# Side-chain recognition between a minibinder and an aphid MADF domain protein

The target, a MADF domain-containing protein from Aphididae: MANRWSEETTLKFVQLYREHENLWNMFIPEYRNRDARSSSMEAIASELNITIKEVPKKIKALRSTYYLELAKIEKSKASGSGTNLVYKPLLPWFDDMNHIMKTATVKEKQTYSNFVSKIIIY

The starting minibinder, of 63 residues: NDDDFEDAFEEFISIFESMSREQLRRLPPEFIEALLEYIEDFGPDSPSGKKAAAFLNKILRAA

Predicted complex (target, then binder):
């Protein structure tokens, strides 16, 4: 009941998440600092008046929604449509989340194949 | 909550299940990262983790 967030609240959450780089940028040392991460989650929770445990759950859900939006874009490209028919995300927080997600993403599929061959994959 | 996360995962997978081998071959590397995150979040031995891992293999074989 009270868990459905307005679009405005969700946008504010993503903007706060973007500002707390230690929660998502694995290339800075604070990313692995337990106290720094806890302080960032507490700051976000306090600003939005939510519990600390809700913060990582919402991050996970928003990352999942982001990936779903990316999949819709890719599927729309394969329909043989012109660029005017490519799916365009309407989520106001999409660009902020895209910044977060692209900063730490490996850019080449070949690199993933080299690493993933060591995971249980047929 | 967890229902929203699971629902987004299932819809995400269903989009890939509708893709041809050529579409899968052209996917940007972000989708490999997404599937790795799903495997970690669900656990590799869970049903959803195994589903994510199976699809990751399908993408890698398409390349």
């Amino acid at each position: 009941m009270a868990n459905r967030w307005s679009e405005e609240t969700t946008l504010k959450f993503v903007q706060l998440y973007r500002e707390h780089e230690n929660l998502w940028n694995m290339f800075i040392p604070e990313y692995r600092n337990r106290d720094a991460r806890s302080s960032s989650m507490e700051a976000i929770a306090s600003e939005l008046n939510i519990t600390i445990k809700e913060v990582p759950k919402k991050i996970k859900a928003l990352r999942s929604t982001y990936y779903l939006e990316l999949a819709k874009i890719e599927k729309s490209k394969a329909s043989g449509s012109g660029t005017n028919l490519v799916y365009k995300p309407l989520l106001p927080w999409f660009d902020d989340m895209n910044h977060i997600m692209k900063t730490a993403t490996v850019k080449e599929k070949q690199t993933y194949s080299n690493f993933v061959s060591k995971i249980i994959i047929y | 909550n967890d229902d929203d996360f699971e629902d987004a995962f299932e819809e995400f997978i269903s989009i890939f299940e509708s893709m041809s081998r050529e579409q899968l071959r052209r996917l940007p590397p972000e989708f490999i990262e997404a599937l790795l995150e799903y495997i970690e979040d669900f656990g590799p031995d869970s049903p959803s983790g195994k589903k994510a891992a199976a699809f990751l293999n399908k993408i890698l074989r398409a390349a």

The site was largely helical. One target stretch, from Lys60 to Ala78, set Tyr67, Leu68, Leu70 and Ala71 among polar side chains and faced the binder's first and third helices. A second, including Thr105, Lys109, Tyr112 and Val116, met the binder's second, third and fourth helices.

All structures, and all verdicts on whether binding rose, fell or held, came from computation rather than measurement. Each variant was built on the incumbent, the best design up to that point, and compared with it.

## 1. Ile32, Ala34 and Asp41

Three mutations were made in the binder's third helix: Ile32 to Lys, Ala34 to Gly and Asp41 to His. Ile32 had rested against target Lys109 and Tyr112, Ala34 lay on target Tyr67, and Asp41 grazed target Lys60.

The predicted outcome was a large loss of binding, and the starting design stayed. No reliable pose emerged. Lysine may have been repelled by target Lys109, and glycine tends to loosen helices.

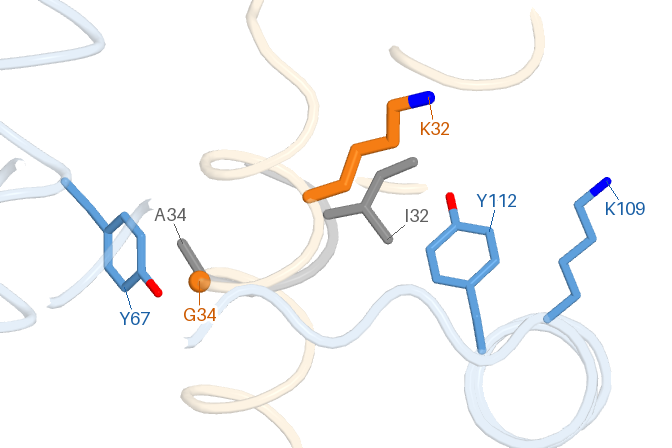
Ile32 to Lys and Ala34 to Gly near target Tyr67, Lys109 and Tyr112, with old side chains gray, new ones orange and target residues blue. Here and below, any dashes link polar atoms that lie close in one sampled model; a bond that most other predictions lack is treated as absent in the text.

## 2. Ser18 and Asn57

Ser18 was mutated to Ala and Asn57 to Leu. The serine, in the first helix, had hydrogen-bonded to target Lys75; the asparagine, in the fourth, had touched target Tyr122.

The binder showed parity in predicted affinity with the incumbent, which was retained. Neither new residue held a steady contact, suggesting that these peripheral interactions contributed little.

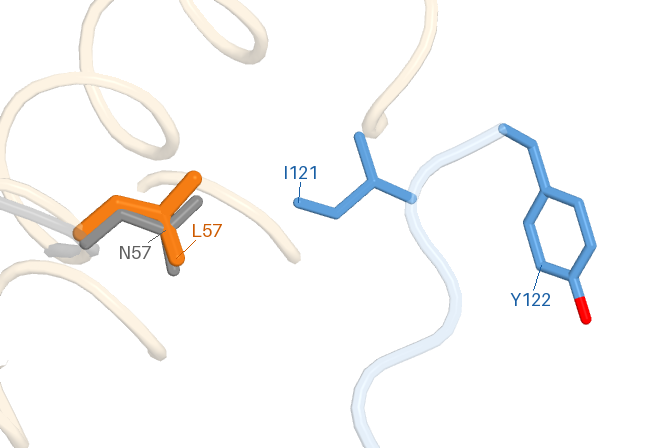
Asn57 to Leu, with target Ile121 and Tyr122.

## 3. Pro28 and Glu37

This variant combined Pro28 to Leu with Glu37 to Asp. The loop proline had lain against target Glu74. Glu37, in the third helix, had formed a salt bridge with target Arg63 and both packed against and hydrogen-bonded to target Tyr67.

Modelled binding was reduced, and the variant was dropped. Asp37 kept the salt bridge but lost Tyr67, Leu28 found no lasting partner, and the pose shifted. The shorter acid probably could not serve both partners, although losing proline's rigidity may also have mattered.

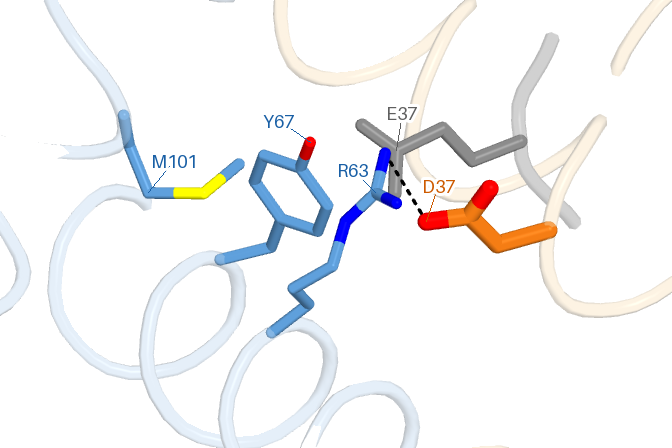
Glu37 to Asp, with target Arg63, Tyr67 and Met101.

## 4. Leu27, Phe31 and Glu33

The mutations were Leu27 to Tyr, Phe31 to Lys and Glu33 to Gln. Leu27, in a loop, had touched target Glu74. In the third helix, Phe31 had covered target Leu70, Ala71 and Glu74, while Glu33 hydrogen-bonded to target Tyr112.

The binder's predicted hold was far weaker, and the incumbent stood. The variant could not be placed with confidence. Putting a charge where an aromatic ring had covered nonpolar surface was a plausible cause, though it was not tested alone.

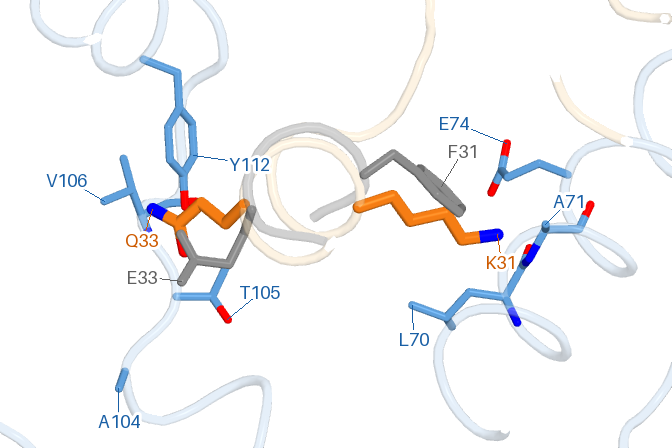
Phe31 to Lys and Glu33 to Gln, laid onto the earlier pose, with target Leu70, Ala71, Glu74 and Tyr112.

## 5. Ala34, Asp41 and Ala63

Ala34 was changed to Val, Asp41 to Asn and Ala63 to Leu. Ala34 had sat on target Tyr67, whereas Asp41 and the terminal Ala63 only brushed target Lys60 and Lys109, respectively.

Binding appeared greatly diminished in the model, so nothing was kept. Val34 still met Tyr67, Asn41 remained marginal and Leu63 had no steady partner. The pose moved, separating binder Ala8 from target Ser64 and binder Phe12 from target Ala71. Branched valine may have been too bulky for a close-fitting position.

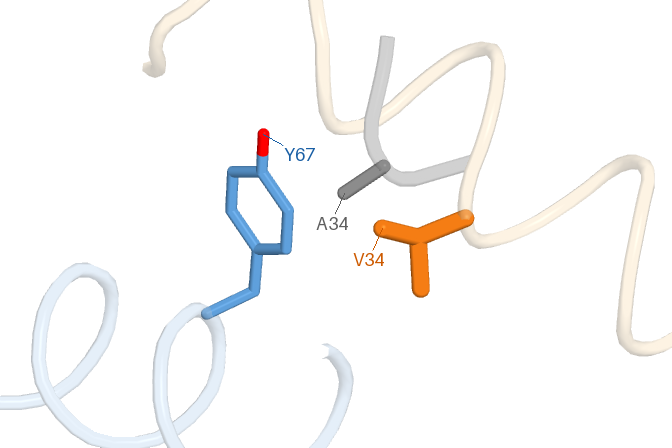
Ala34 to Val, beside target Tyr67.

## 6. Leu24 and Ala34

Leu24 to Glu was paired with Ala34 to Lys. The backbone of Leu24, in the second helix, had hydrogen-bonded to target Lys109, and Ala34 had contacted target Tyr67.

By the model's account, the pair likely weakened binding severely, and it was discarded. No dependable complex was found. A long cation at position 34 may have crowded Tyr67 and approached target Arg63 unfavorably, while glutamate may have disturbed the binder's own packing.

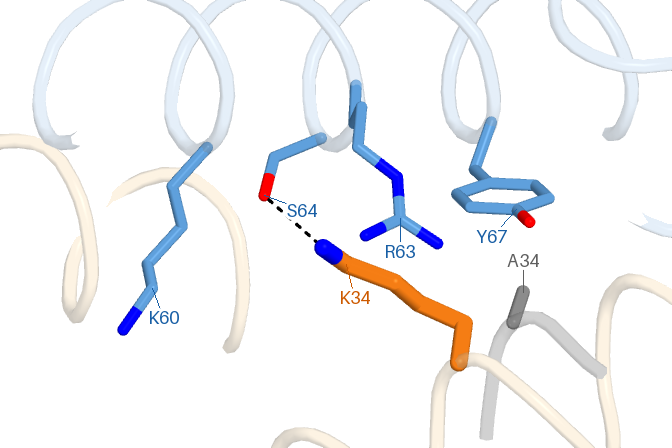
Ala34 to Lys, with target Lys60, Arg63, Ser64 and Tyr67.

## 7. Ala8, Asp41 and Ala63

This variant carried Ala8 to Asn, Asp41 to His and Ala63 to Gln. Ala8, in the first helix, had rested on target Ser64. Asp41 and Ala63 had been only in glancing contact with target Lys60 and Lys109.

The computed outcome was a gain in binding, and the variant became the incumbent. Asn8 stayed against Ser64 and hydrogen-bonded to it and to target Thr65. His41 packed against Lys60 and hydrogen-bonded to it, while Gln63 made no stable contact. The new polar pairings probably outweighed a few contacts lost elsewhere, though their shares could not be separated. His41 had also been in the first variant, whose loss therefore more likely came from its other mutations.

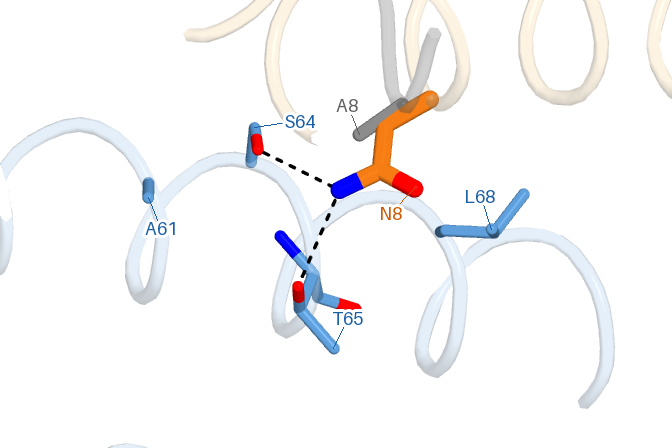
Ala8 to Asn, with target Ala61, Ser64, Thr65 and Leu68.

## 8. Asp4 and Phe12

In the first helix, Asp4 was mutated to Glu and Phe12 to Tyr. Asp4 had scarcely reached target Ser64, while Phe12 had spanned target Tyr67, Leu68 and Ala71.

Predicted affinity fell below that of the incumbent, which remained. Glu4 gained a salt bridge to target Lys58 and touched target Ala61, but Tyr12 lost Ala71. Elsewhere, binder Glu30 lost its salt bridge to target Lys102. The added hydroxyl may have fitted poorly on a largely nonpolar patch.

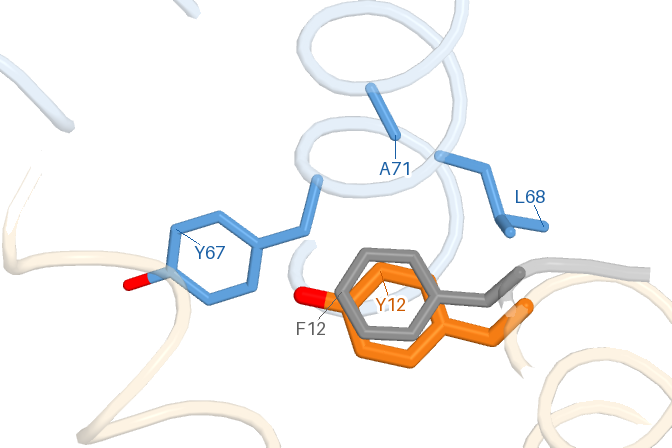
Phe12 to Tyr, with target Tyr67, Leu68 and Ala71.

## 9. Glu33 and Ala34

Glu33 was changed to Trp and Ala34 to Tyr. In the incumbent, Glu33 had sat near the like charge of target Glu108, and Ala34 against target Tyr67.

Computed binding was reduced, and neither mutation was adopted. Trp33 packed against target Lys107 and Tyr112, hydrogen-bonding to the latter. Tyr34 touched target Ser64 and Tyr67 and hydrogen-bonded to the Ser64 backbone. However, binder Glu37 lost its hydrogen bond to Tyr67, so the large rings may have gained contacts at the expense of better ones.

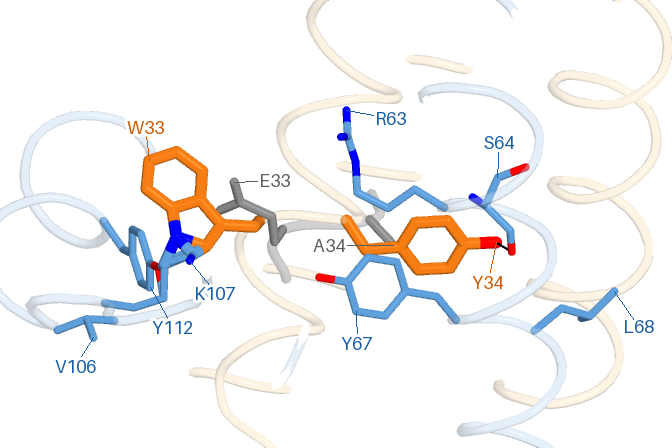
Glu33 to Trp and Ala34 to Tyr, with target Ser64, Tyr67, Lys107 and Tyr112.

## 10. Glu11 and Glu30

The mutations were Glu11 to Leu and Glu30 to Lys. Glu11, in the first helix, had lain on target Leu68. Glu30, in the third, had touched target Leu70, Lys102 and Thr105, forming a salt bridge with the lysine.

The modelled hold on the target was much weaker, leaving the incumbent in place. No convincing pose was obtained. Charge reversal beside Lys102 probably turned attraction into repulsion, and removing two acids may have been costly against so lysine-rich a site.

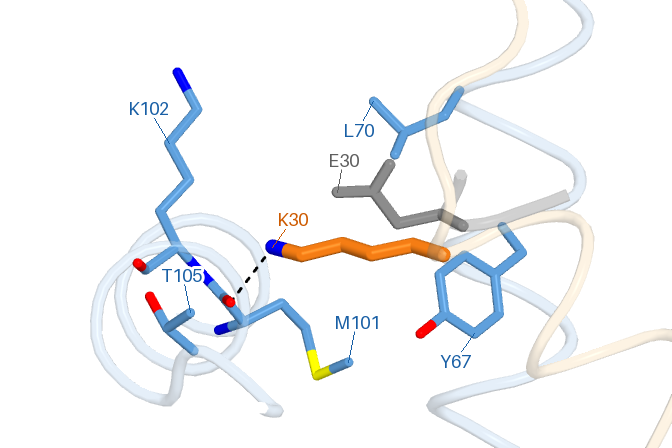
Glu30 to Lys, with target Tyr67, Leu70, Lys102 and Thr105.

## 11. Phe5 and Glu30

Phe5 to Tyr was combined with Glu30 to Ile. Phe5, in the first helix, had leaned on target Lys60 and Ser64. Glu30 had paired with target Lys102 while touching target Leu70 and Thr105.

Binding appeared enhanced in the prediction, and this variant became the incumbent. Tyr5 kept the same partners. Ile30 gave up the salt bridge and nestled against target Tyr67, Leu70 and Thr105. A compact hydrophobe may have suited this partly nonpolar surface better than a charge, although Tyr5 could also have contributed.

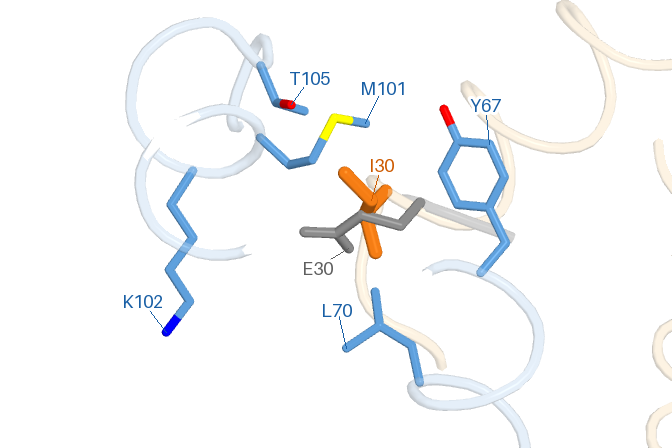
Glu30 to Ile, with target Tyr67, Leu70, Lys102 and Thr105.

## 12. Asn1 and Asp4

At the amino terminus, Asn1 was mutated to Ser and Asp4 to Glu. Asn1 had just reached target Lys58, and Asp4 had no consistent partner.

The model indicated likely no effect on binding, and the incumbent was kept. Ser1 made no steady contact and Glu4 only skimmed target Thr65. The apparent neutrality of Glu4 here pointed toward Tyr12 as the liability in variant 8.

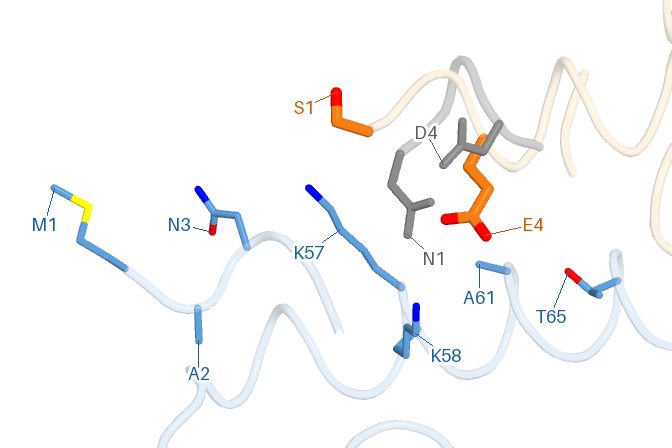
Asn1 to Ser and Asp4 to Glu, with target Lys57, Lys58, Ala61 and Thr65.

## 13. Glu11, Phe16 and Leu36

Glu11 was changed to Ser, Phe16 to Lys and Leu36 to Arg. In the first helix, Glu11 had contacted target Leu68 and Phe16 had grazed target Ala71. Leu36, in the third, had packed against target Tyr112.

The predicted outcome was a large loss of binding, and the variant was rejected. Its placement was too uncertain to assign contacts. Replacing two hydrophobes with cations may have disrupted both the binder's core and its fit against Tyr112.

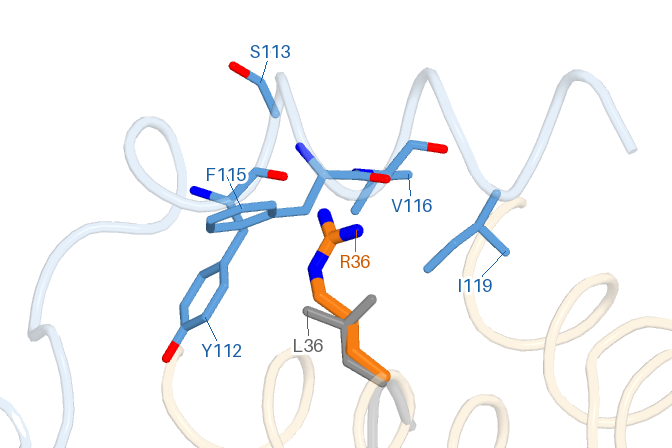
Leu36 to Arg, laid onto the earlier pose, with target Tyr112, Phe115, Val116 and Ile119.

## 14. Asn8, Phe16 and Leu60

This variant carried Asn8 to Leu, Phe16 to Tyr and Leu60 to Met. Asn8 had hydrogen-bonded to target Ser64 and Thr65, Phe16 had brushed target Ala71, and Leu60, in the fourth helix, had rested on target Val116.

Expected affinity dropped far below the incumbent's, and the mutations were set aside. Tyr16 packed against Ala71, and Met60 reached target Ile120 as well as Val116. Leu8 still touched Ser64 but could form neither hydrogen bond. Leaving those target hydroxyls unpaired was a plausible cost, though the other mutations may have shared it.

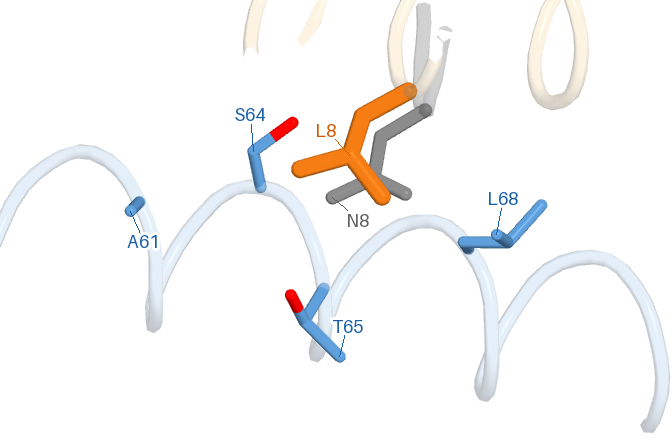
Asn8 to Leu, with target Ala61, Ser64, Thr65 and Leu68.

## 15. Ile30, Tyr38 and Leu60

The mutations were Ile30 to Tyr, Tyr38 to Thr and Leu60 to Trp. Ile30 had packed against target Tyr67, Leu70 and Thr105, Tyr38 in the same helix against target Ser64, and Leu60 against target Val116.

Modelled binding was sharply reduced, so the incumbent stayed. Tyr30 lost Tyr67 and Thr38 lost steady contact altogether. Trp60 spread over target Lys109, Tyr112, Ser113 and Val116, adding a backbone hydrogen bond to Lys109. That broader contact apparently could not offset a poorer fit along the third helix.

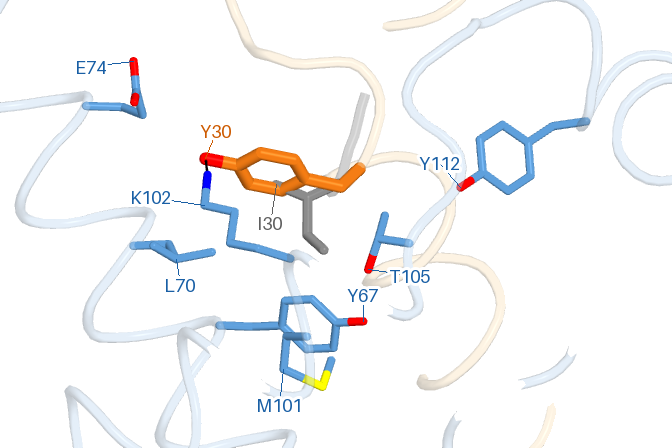
Ile30 to Tyr, with target Tyr67, Leu70, Lys102 and Thr105.

## 16. Leu27 and Ala34

Leu27 to Asn accompanied Ala34 to Gly. Leu27 had touched target Glu74 and made a backbone hydrogen bond to target Lys109, while Ala34 sat on target Tyr67.

The binder's computed hold was weaker, and the pair was not retained. Asn27 kept Glu74 but lost the hydrogen bond, and Gly34 hardly reached Tyr67. The pose shifted, and binder Ile30 also left Tyr67. Removing the alanine methyl may have unseated the helix, with the more polar loop possibly contributing.

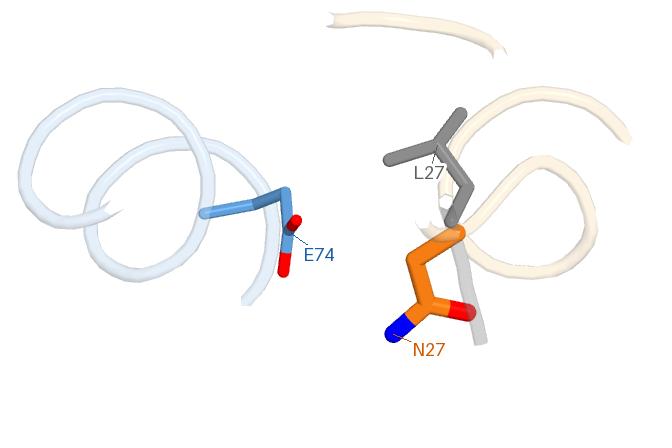
Leu27 to Asn, beside target Glu74.

## The resulting design

The best design overall was variant 11, which carried Phe5 to Tyr, Ala8 to Asn, Glu30 to Ile, Asp41 to His and Ala63 to Gln. Its interface was modelled with confidence, and it was predicted to bind far better than the starting design.

Its sequence: NDDDYEDNFEEFISIFESMSREQLRRLPPIFIEALLEYIEHFGPDSPSGKKAAAFLNKILRAQ

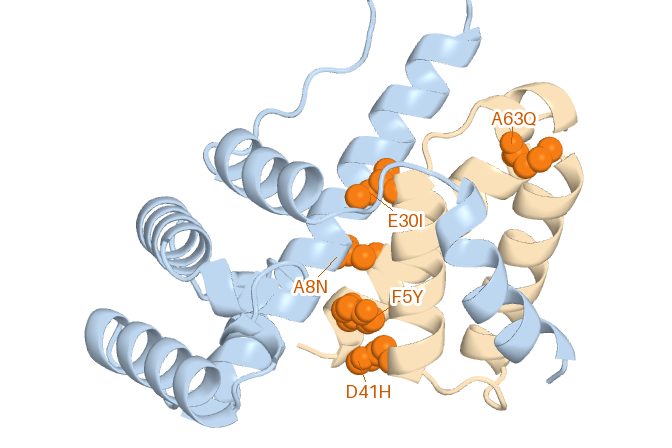
The final complex, with the target pale blue, the binder pale orange and side chains that differ from the start as orange spheres.

## What the target wants from a binder

The predictions favored a close nonpolar fit around target Tyr67, Leu68, Leu70 and Ala71, supplied by binder Phe12, Phe31, a compact hydrophobe such as Ile30, and the small Ala34. Every variant that replaced Ala34 lost predicted binding, whether the substitute was larger or smaller. Binder Ile32 and Leu36 provided a second hydrophobic contact on target Tyr112, with Leu56 and Leu60 covering target Val116.

Beside this core, the predictions favored polar groups of suitable reach: binder Asn8 for target Ser64 and Thr65, Glu37 for target Arg63 and Tyr67, and His41 for target Lys60. Binder positions 1, 4, 18 and 57 seemed tolerant of the changes tried.

The models disfavored lysine or arginine in the contact face, where every variant introducing one lacked a credible pose. Bulky rings at binder positions 30 and 34 and a hydroxyl on Phe12 also accompanied predicted losses. Because mutations always came in groups, these preferences remained inferences about individual positions.